The target, the ribbon-helix-helix domain antitoxin component of a toxin-antitoxin system: MITVQEVIEIRKINKILDKIEFCKKNTTKVEIKLFLMSIEQQFILKNSLTEKQMSALEGIYDAIMDYKDALWNDVGEAHLSTWG

The starting binder, an antibody Fv: VH: DVQLQESGPSLVKPSQTLSLTCSVTGDSVTRIKVSWIRKFPGNRLEYMGYVRSDGSTYYNPSLKSRISITRDTSKNQYYLDLNSVTTEDTATYYCANGPRQYWGQGTLVTVSA VL: DIVLTQSPATLSVTPGNSVSLSCRASQSVFFLLHWYQQKSHESPRLLIKFLNQLESGIPSRFSGSGSGTDFTLSINSVETEDFGMYFCQQSFSQPRTFGGGTKLEIK

Predicted starting complex, target first:
Amino acid sequence: MITVQEVIEIRKINKILDKIEFCKKNTTKVEIKLFLMSIEQQFILKNSLTEKQMSALEGIYDAIMDYKDALWNDVGEAHLSTWG
Amino acid sequence: DVQLQESGPSLVKPSQTLSLTCSVTGDSVTRIKVSWIRKFPGNRLEYMGYVRSDGSTYYNPSLKSRISITRDTSKNQYYLDLNSVTTEDTATYYCANGPRQYWGQGTLVTVSA
Amino acid sequence: DIVLTQSPATLSVTPGNSVSLSCRASQSVFFLLHWYQQKSHESPRLLIKFLNQLESGIPSRFSGSGSGTDFTLSINSVETEDFGMYFCQQSFSQPRTFGGGTKLEIK
């Protein structure tokens, strides 16, 4: 039987993996892709990221969103554009 | 031509809530992502938080229990609320759109008994 | 939080000379380092984004360089309009943080 705490943890895991995948898909910057692949591997092995790794994932996500928001404001069609 | 302008009280007493408004003209707040940034005496800048284009928020962990950033699309405004202020919250407060680099002129808020 | 340490705190220069401003990060921010200028009684203005990309409308005498943890803003042939505060800012890791600033003043 799955507890409420286990459901909460499964949802957290899915959000983190989805965010990593979104960031990998939405950048052509090699240094950032390699970083994301590295933290993805750690997350798969340990089911956790360090505070520094989570903070960086959130920062990269927001850098991608800033880029998409700027393009969207210019042309109204930036949602498919890739940061790079 | 997008413009941002901060408004609100210039003096707030300790323990009260600091409430500021960022008025946006020239585009909709549904497209203009606004961040709040403050500059302390002594030229230290702090990124406080923002609303993303999807409506979700980010708050600096140093302020997380005290800060709220909201928007009203009908008035085309963003709002900053900072609860339980102390004299250390005395600063010039800016609203800004980071992607396009639109900044308001800033508003000085003094927290004093 | 990632700490950005700017040096020197104040830099005095005669117009026409070139200067370099330093920003050091407590951990790598890759290329996600930006430079802002703030003149007296004005709001901050973005000069350089993503290490070395000059923002539209900024004079070409400004340039950015560095990598990882060590970054430099260079101003070739300083003009009188360049005096003011300069801040670096990282966007690699939340929260986004600013350096303590360098004041550029006339010698």
């Amino acid at each position: 039987m799955i507890t409420v705490q286990e459901v909460i943890e499964i949802r957290k895991i899915n959000k983190i993996l989805d965010k990593i995948e979104f960031c990998k898909k939405n950048t052509t910057k090699v240094e950032i892709k390699l970083f994301l692949m590295s933290i993805e591997q750690q997350f798969i092995l340990k089911n956790s990221l360090t505070e520094k790794q989570m903070s960086a994932l959130e920062g990269i996500y927001d850098a991608i969103m800033d880029y998409k928001d700027a393009l969207w404001n210019d042309v109204g069609e930036a949602h498919l554009s890739t940061w790079g | 031509d997008v413009q941002l302008q901060e408004s609100g009280p210039s003096l707030v007493k300790p323990s009260q809530t600091l409430s500021l408004t960022c008025s946006v003209t020239g585009d909709s707040v549904t497209r203009i992502k606004v961040s709040w940034i403050r500059k302390f005496p002594g030229n230290r800048l702090e990124y406080m938080g923002y609303v993303r284009s999807d409506g979700s928020t980010y708050y600096n962990p140093s302020l997380k229990s005290r800060i709220s950033i909201t928007r009203d699309t009908s008035k085309n405004q963003y709002y900053l609320d900072l609860n339980s202020v102390t004299t250390e919250d005395t600063a010039t407060y800016y609203c800004a759109n980071g992607p396009r680099q639109y900044w308001g002129q800033g508003t000085l808020v003094t927290v004093s008994a | 939080d990632i700490v950005l340490t700017q040096s020197p705190a104040t830099l005095s220069v005669t117009p026409g000379n070139s200067v370099s401003l330093s920003c050091r990060a407590s951990q790598s921010v890759f290329f996600l380092l930006h430079w802002y200028q703030q003149k007296s009684h004005e709001s901050p203005r973005l000069l350089i984004k993503f290490l070395n990309q000059l923002e539209s409308g900024i004079p070409s005498r400004f340039s950015g360089s560095g990598s990882g943890t060590d970054f430099t803003l260079s101003i070739n042939s300083v003009e009188t309009e360049d005096f003011g505060m300069y801040f670096c800012q990282q966007s690699f890791s939340q929260p986004r943080t600013f350096g303590g600033g360098t004041k550029l003043e006339i010698k």

The site is mostly helical, and residues are numbered sequentially along each chain. The heavy chain faces an acidic stretch that includes target Glu58, Asp62, Asp66 and Asp69. The light chain reaches that stretch too, and also covers target Ile32, Phe35, Ala56 and Ile60, with loop residues Lys29 and Trp83 nearby. However plausible they look, all structures and binding effects here are computed, not measured.

Round 1 makes light p.Phe31Asp in CDR-L1, and predicted affinity increases. The phenylalanine lay against target Lys29, Ile32 and Trp83; the aspartate instead forms a salt bridge with Lys29, while light Phe92 picks up Ile32. Pairing the lysine's charge seems worth more than covering it with a ring. The change is kept.

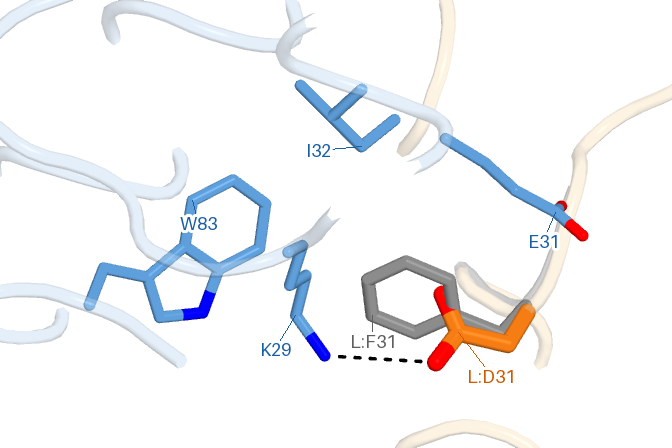
Light p.Phe31Asp near target Lys29, Glu31, Ile32 and Trp83, with the old side chain gray, the new one orange and the target's residues blue. Dashes in these pictures mark polar contacts in a single prediction; the description keeps to bonds found in a majority of the models.

Round 2 tries light p.Ser93Ala in CDR-L3, and the predicted effect is negative. Serine only grazes the target, whereas alanine rests on target Ser55 and Ala56. Heavy Arg100 loses touch with target Asn73, but the contacts give no clear explanation. Serine stays.

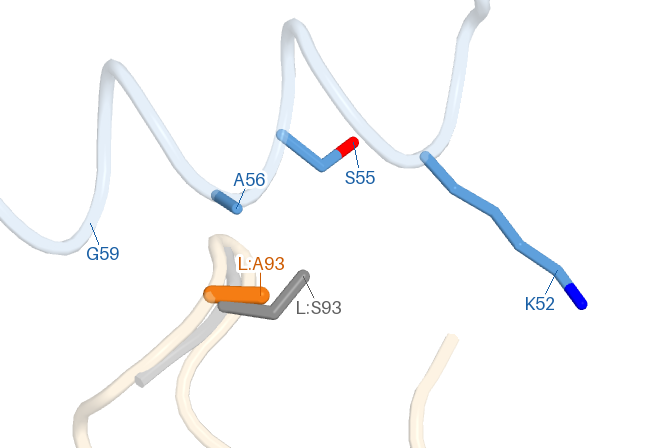
Light p.Ser93Ala near target Lys52, Ser55, Ala56 and Gly59.

In round 3, heavy p.Pro99Asn in CDR-H3 makes binding more likely, by the model. Proline touched target Asp66 and Ala70. Asparagine keeps only Ala70, but neighboring heavy Arg100 gains a salt bridge with Asp66, perhaps because the loop is freed from proline's rigid ring. This becomes the best design so far.

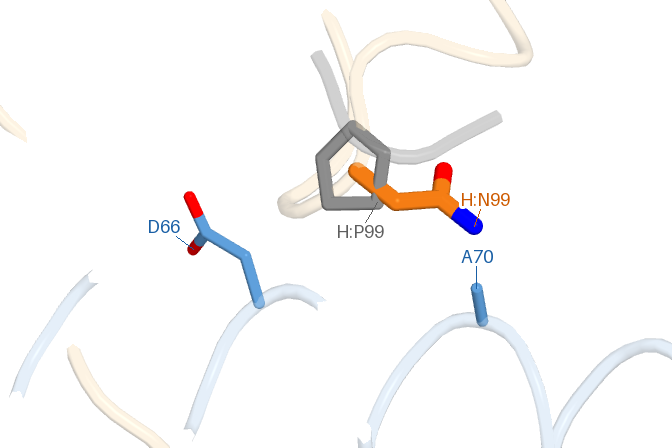
Heavy p.Pro99Asn near target Asp66 and Ala70.

With light p.Gln94Arg in CDR-L3, round 4, predicted affinity decreases. Arginine preserves the backbone hydrogen bond with target Ser55 and replaces glutamine's hydrogen bond to Asp62 with salt bridges to Glu58 and Asp62. That looks attractive, but heavy Arg52 stops packing on Asp62 and light Asp31 on Lys29, which may offset the gain. The change is dropped.

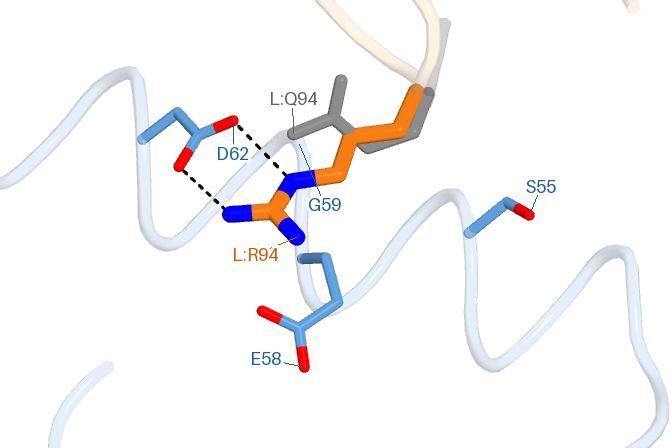
Light p.Gln94Arg near target Ser55, Glu58, Gly59 and Asp62.

Round 5 tests heavy p.Tyr50Phe in CDR-H2, and the predicted effect is neutral. The hydrogen bond to target Asp62 goes, while the ring still lies against that residue. The hydroxyl apparently adds little, though tyrosine is retained.

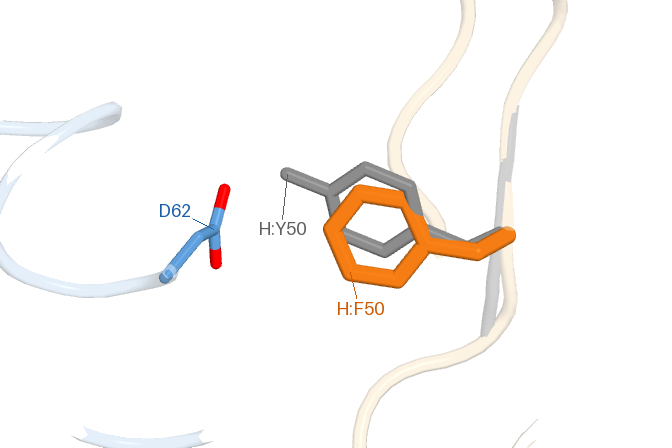
Heavy p.Tyr50Phe near target Asp62.

Round 6 combines heavy p.Ser53Tyr + light p.Ser91Ile + light p.Gln94Arg, and the predicted effect is positive. Heavy position 53 in CDR-H2 and light position 91 in CDR-L3 only skim the target, before and after. Light Arg94 again pairs with target Glu58 and Asp62, but now the binder shifts. Heavy Arg52 leaves Asp62, heavy Arg100 loses its bridge to Asp66, heavy Thr30 hydrogen-bonds to Asn73, and heavy Arg31 settles against Asp69.

Since the arginine alone was unfavorable, the gain seems to need one or both of its companions, though no single change can be credited. All three are carried forward.

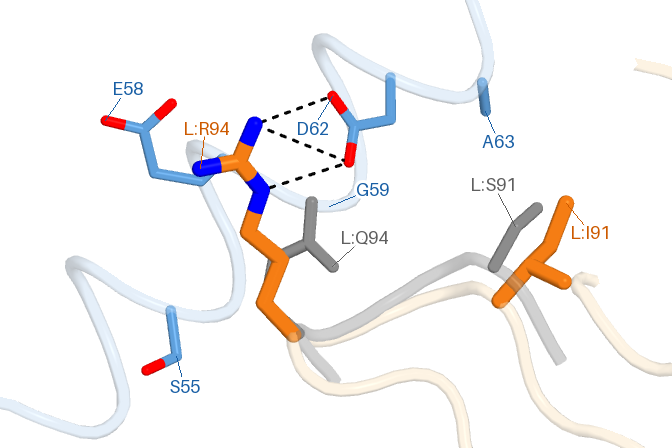
Light p.Gln94Arg + light p.Ser91Ile near target Ser55, Glu58, Gly59, Asp62 and Ala63.

Heavy p.Arg31Lys in CDR-H1, round 7, leaves predicted affinity about level. Like arginine, lysine lies along target Asp69 and Trp72 and hydrogen-bonds to Asn73 through its backbone. Either long basic side chain seems to serve, and arginine remains.

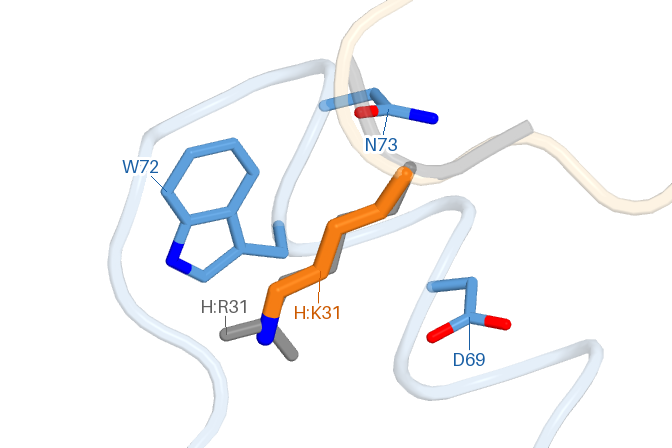
Heavy p.Arg31Lys near target Asp69, Trp72 and Asn73.

Round 8 makes light p.Phe30His in CDR-L1, and binding is about as likely as before, by the model. Histidine keeps the packing on target Glu31 and Ile32, loses Phe35, and adds a hydrogen bond to Glu31. The polar gain plausibly balances the hydrophobic loss. Phenylalanine stays.

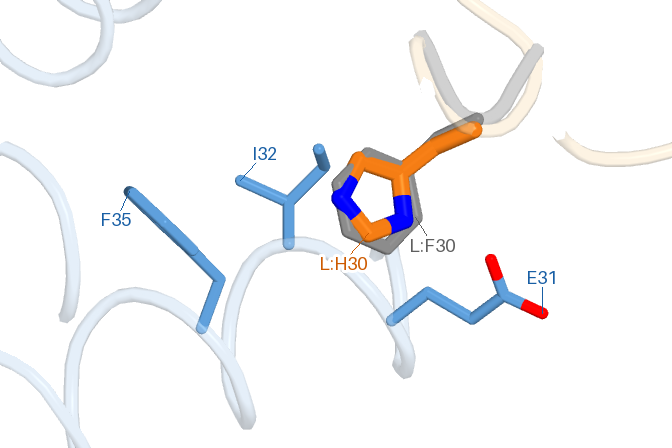
Light p.Phe30His near target Glu31, Ile32 and Phe35.

For heavy p.Val29Ser in CDR-H1, round 9, the predicted effect is negligible. Serine sits against target Asn73, which valine only brushed, and heavy Arg31 gains a salt bridge with Asp69. However, heavy Thr30 gives up a hydrogen bond to Asn73, so the trade appears even. The change is not adopted.

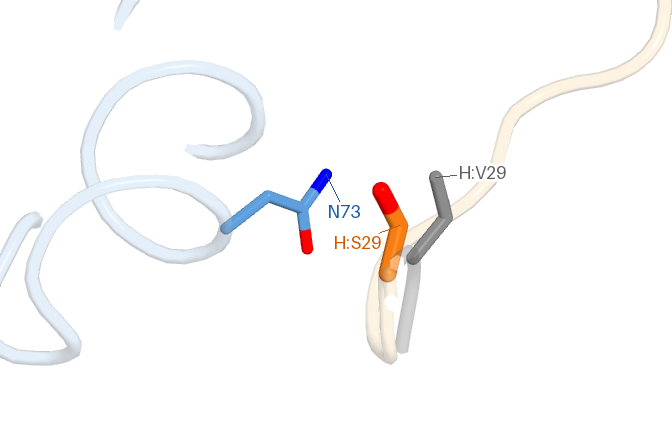
Heavy p.Val29Ser near target Asn73.

Round 10 tries light p.Arg94Tyr, and predicted affinity decreases. Tyrosine holds the backbone bond with target Ser55, packs on Glu58, Gly59 and Asp62, and hydrogen-bonds to Asp62, but cannot form arginine's salt bridges. The binder moves, weakening the hold of heavy Thr30 and Arg31 on target Asn73. In this background the charge may help maintain the binder's position, and arginine is retained.

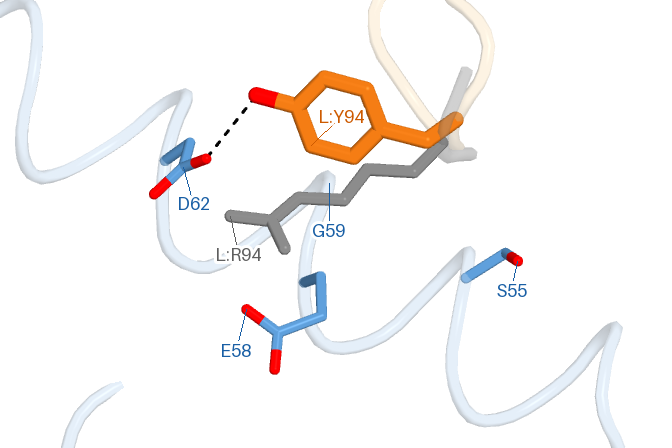
Light p.Arg94Tyr near target Ser55, Glu58, Gly59 and Asp62.

Round 11 joins heavy p.Tyr50Val + heavy p.Gly98Pro + light p.Phe92Arg, and the predicted effect is strongly negative. Heavy Val50 no longer reaches target Asp62, and heavy Pro98 in CDR-H3 lacks even glycine's faint contact with Asp66. In CDR-L3, light Phe92 covered target Ile32, Phe35, Ala56 and Ile60; arginine touches only Ala56. A charge suits that hydrophobic patch poorly, but blame cannot be divided among the changes. All are discarded.

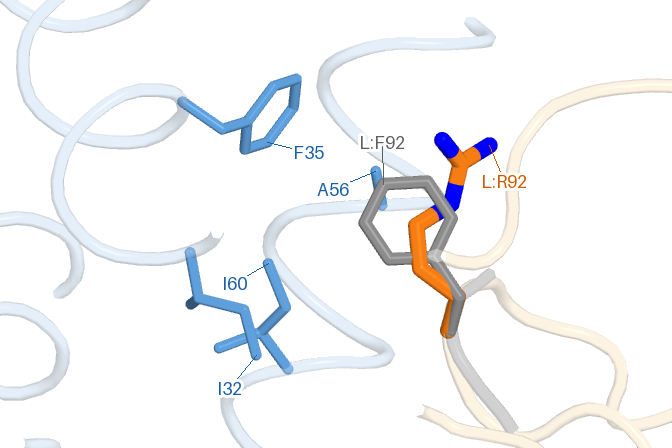
Light p.Phe92Arg near target Ile32, Phe35, Ala56 and Ile60.

In round 12, heavy p.Lys33Tyr + heavy p.Arg52His + light p.Phe30His makes binding less likely, by the model. Heavy Tyr33 in CDR-H1 exchanges lysine's salt bridge to target Asp66 for hydrogen bonds and broader packing. Heavy His52 still touches target Met65 but loses arginine's bridge to Asp69, and heavy Thr30 and Arg31 release Asn73. Light His30 behaves as it did alone, when it was neutral, so suspicion falls on removing positive charge opposite the acidic stretch. None is kept.

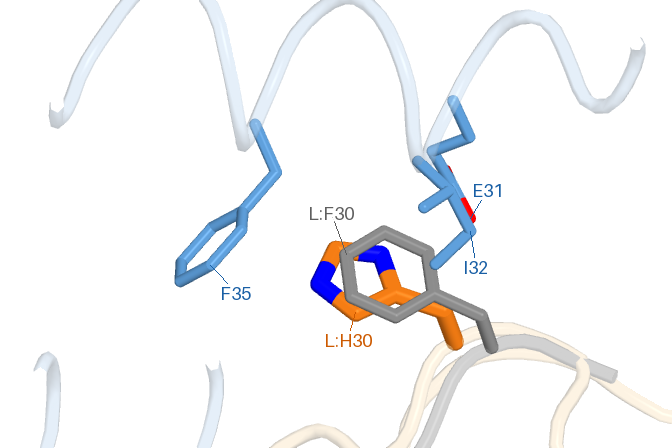
Light p.Phe30His near target Glu31, Ile32 and Phe35.

Round 13 tests light p.Phe50Arg in CDR-L2, with little change in predicted affinity. Arginine takes over the packing on target Trp83 but brings a like charge close to Lys29. A new bridge from heavy Arg31 to target Asp69 may compensate. Phenylalanine remains.

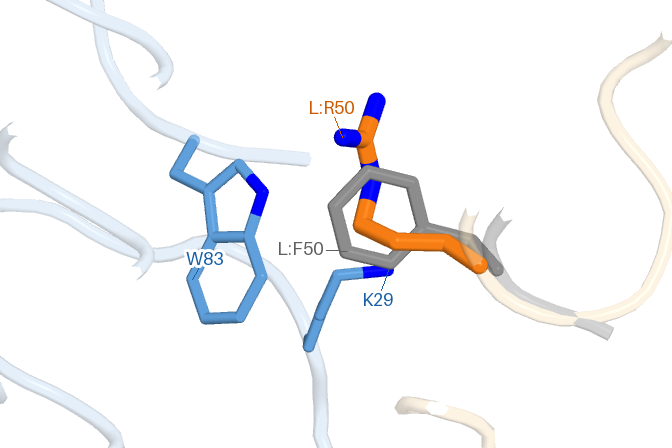
Light p.Phe50Arg near target Lys29 and Trp83.

With heavy p.Arg52Gln + light p.Phe50Trp + light p.Arg94Tyr, round 14, predicted affinity decreases sharply. Light Trp50 adds target Tyr67 to its contact with Trp83. However, heavy Gln52 and light Tyr94 hydrogen-bond to target Asp62 in place of the arginines' salt bridges to Glu58, Asp62 and Asp69, and heavy Thr30 lets go of Asn73. Tyrosine was already unfavorable alone, and losing further positive charge may deepen the cost. The set is rejected.

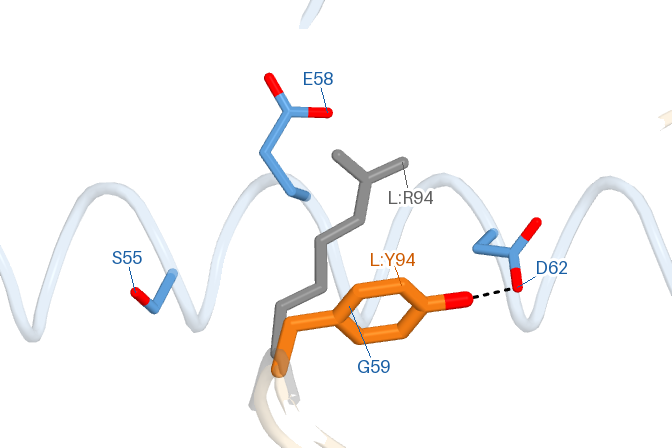
Light p.Arg94Tyr near target Ser55, Glu58, Gly59 and Asp62.

Round 15 makes light p.Phe92Leu + light p.Ser93Ile + light p.Arg94Asn, and the design is far less likely to bind, by the model. It cannot be placed reliably on the target, so its contacts are unknown. Removing both the ring over the hydrophobic patch and the charge facing target Glu58 and Asp62 is a possible cause. The best design so far stands.

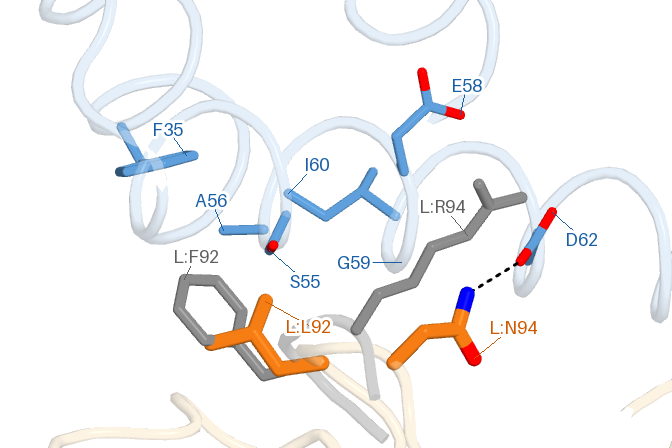
Light p.Phe92Leu + light p.Arg94Asn near target Phe35, Ser55, Ala56, Glu58, Gly59, Ile60 and Asp62.

Round 16 tries heavy p.Thr30Leu in CDR-H1, and the predicted effect is neutral. Threonine hydrogen-bonds to target Trp72 and Asn73, whereas leucine hardly meets Asn73. Those bonds apparently contribute little, which cautions against blaming earlier setbacks on their loss. Threonine stays.

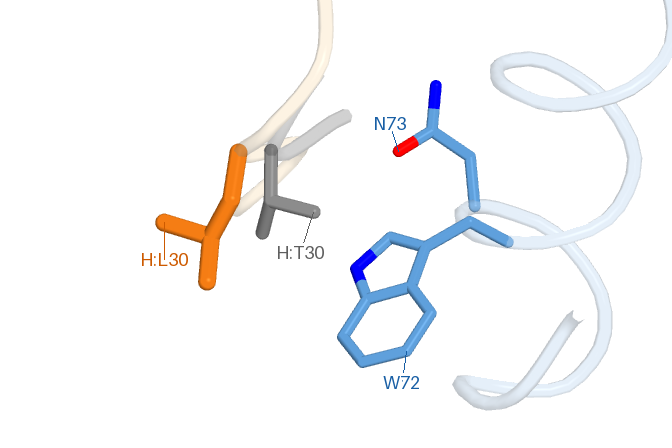
Heavy p.Thr30Leu near target Trp72 and Asn73.

The best design overall comes from round 6 and carries heavy p.Ser53Tyr + heavy p.Pro99Asn + light p.Phe31Asp + light p.Ser91Ile + light p.Gln94Arg. Its interface is modelled with confidence, and its predicted affinity is far above that of the start.

Its sequence: VH: DVQLQESGPSLVKPSQTLSLTCSVTGDSVTRIKVSWIRKFPGNRLEYMGYVRYDGSTYYNPSLKSRISITRDTSKNQYYLDLNSVTTEDTATYYCANGNRQYWGQGTLVTVSA VL: DIVLTQSPATLSVTPGNSVSLSCRASQSVFDLLHWYQQKSHESPRLLIKFLNQLESGIPSRFSGSGSGTDFTLSINSVETEDFGMYFCQQIFSRPRTFGGGTKLEIK

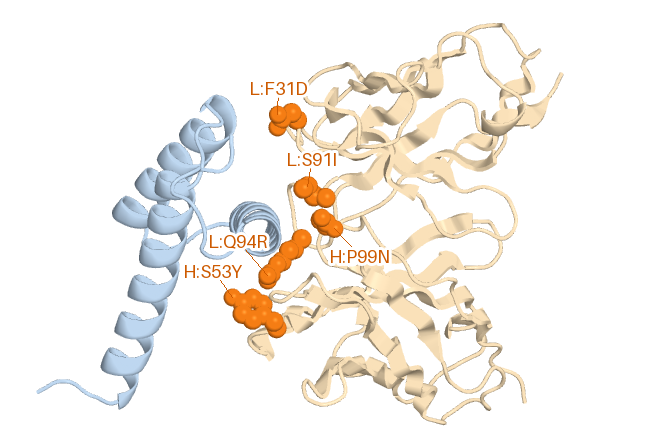
The whole final complex, with the target pale blue, the binder pale orange and the side chains that differ from the start as orange spheres.

The predictions favor a binder that matches this target's charges and covers its hydrophobic patch. Heavy Lys33, heavy Arg52, light Arg94 and light Arg96 supply long basic side chains for target Glu58, Asp62, Asp66 and Asp69, although Arg94 improves on glutamine only alongside other changes. Target Lys29 prefers an acid at light 31, and asparagine is favored over proline at heavy 99. Aromatic rings appear to suit light 92, over target Ile32, Phe35, Ala56 and Ile60, and heavy 50, against Asp62, though both were removed only in combined changes.

Heavy 29, 30 and 31 and light 30 and 50 tolerate the single substitutions tried. The predictions argue against alanine at light 93, tyrosine at light 94, and combinations that strip positive charge from the acidic stretch or take the ring off the hydrophobic patch.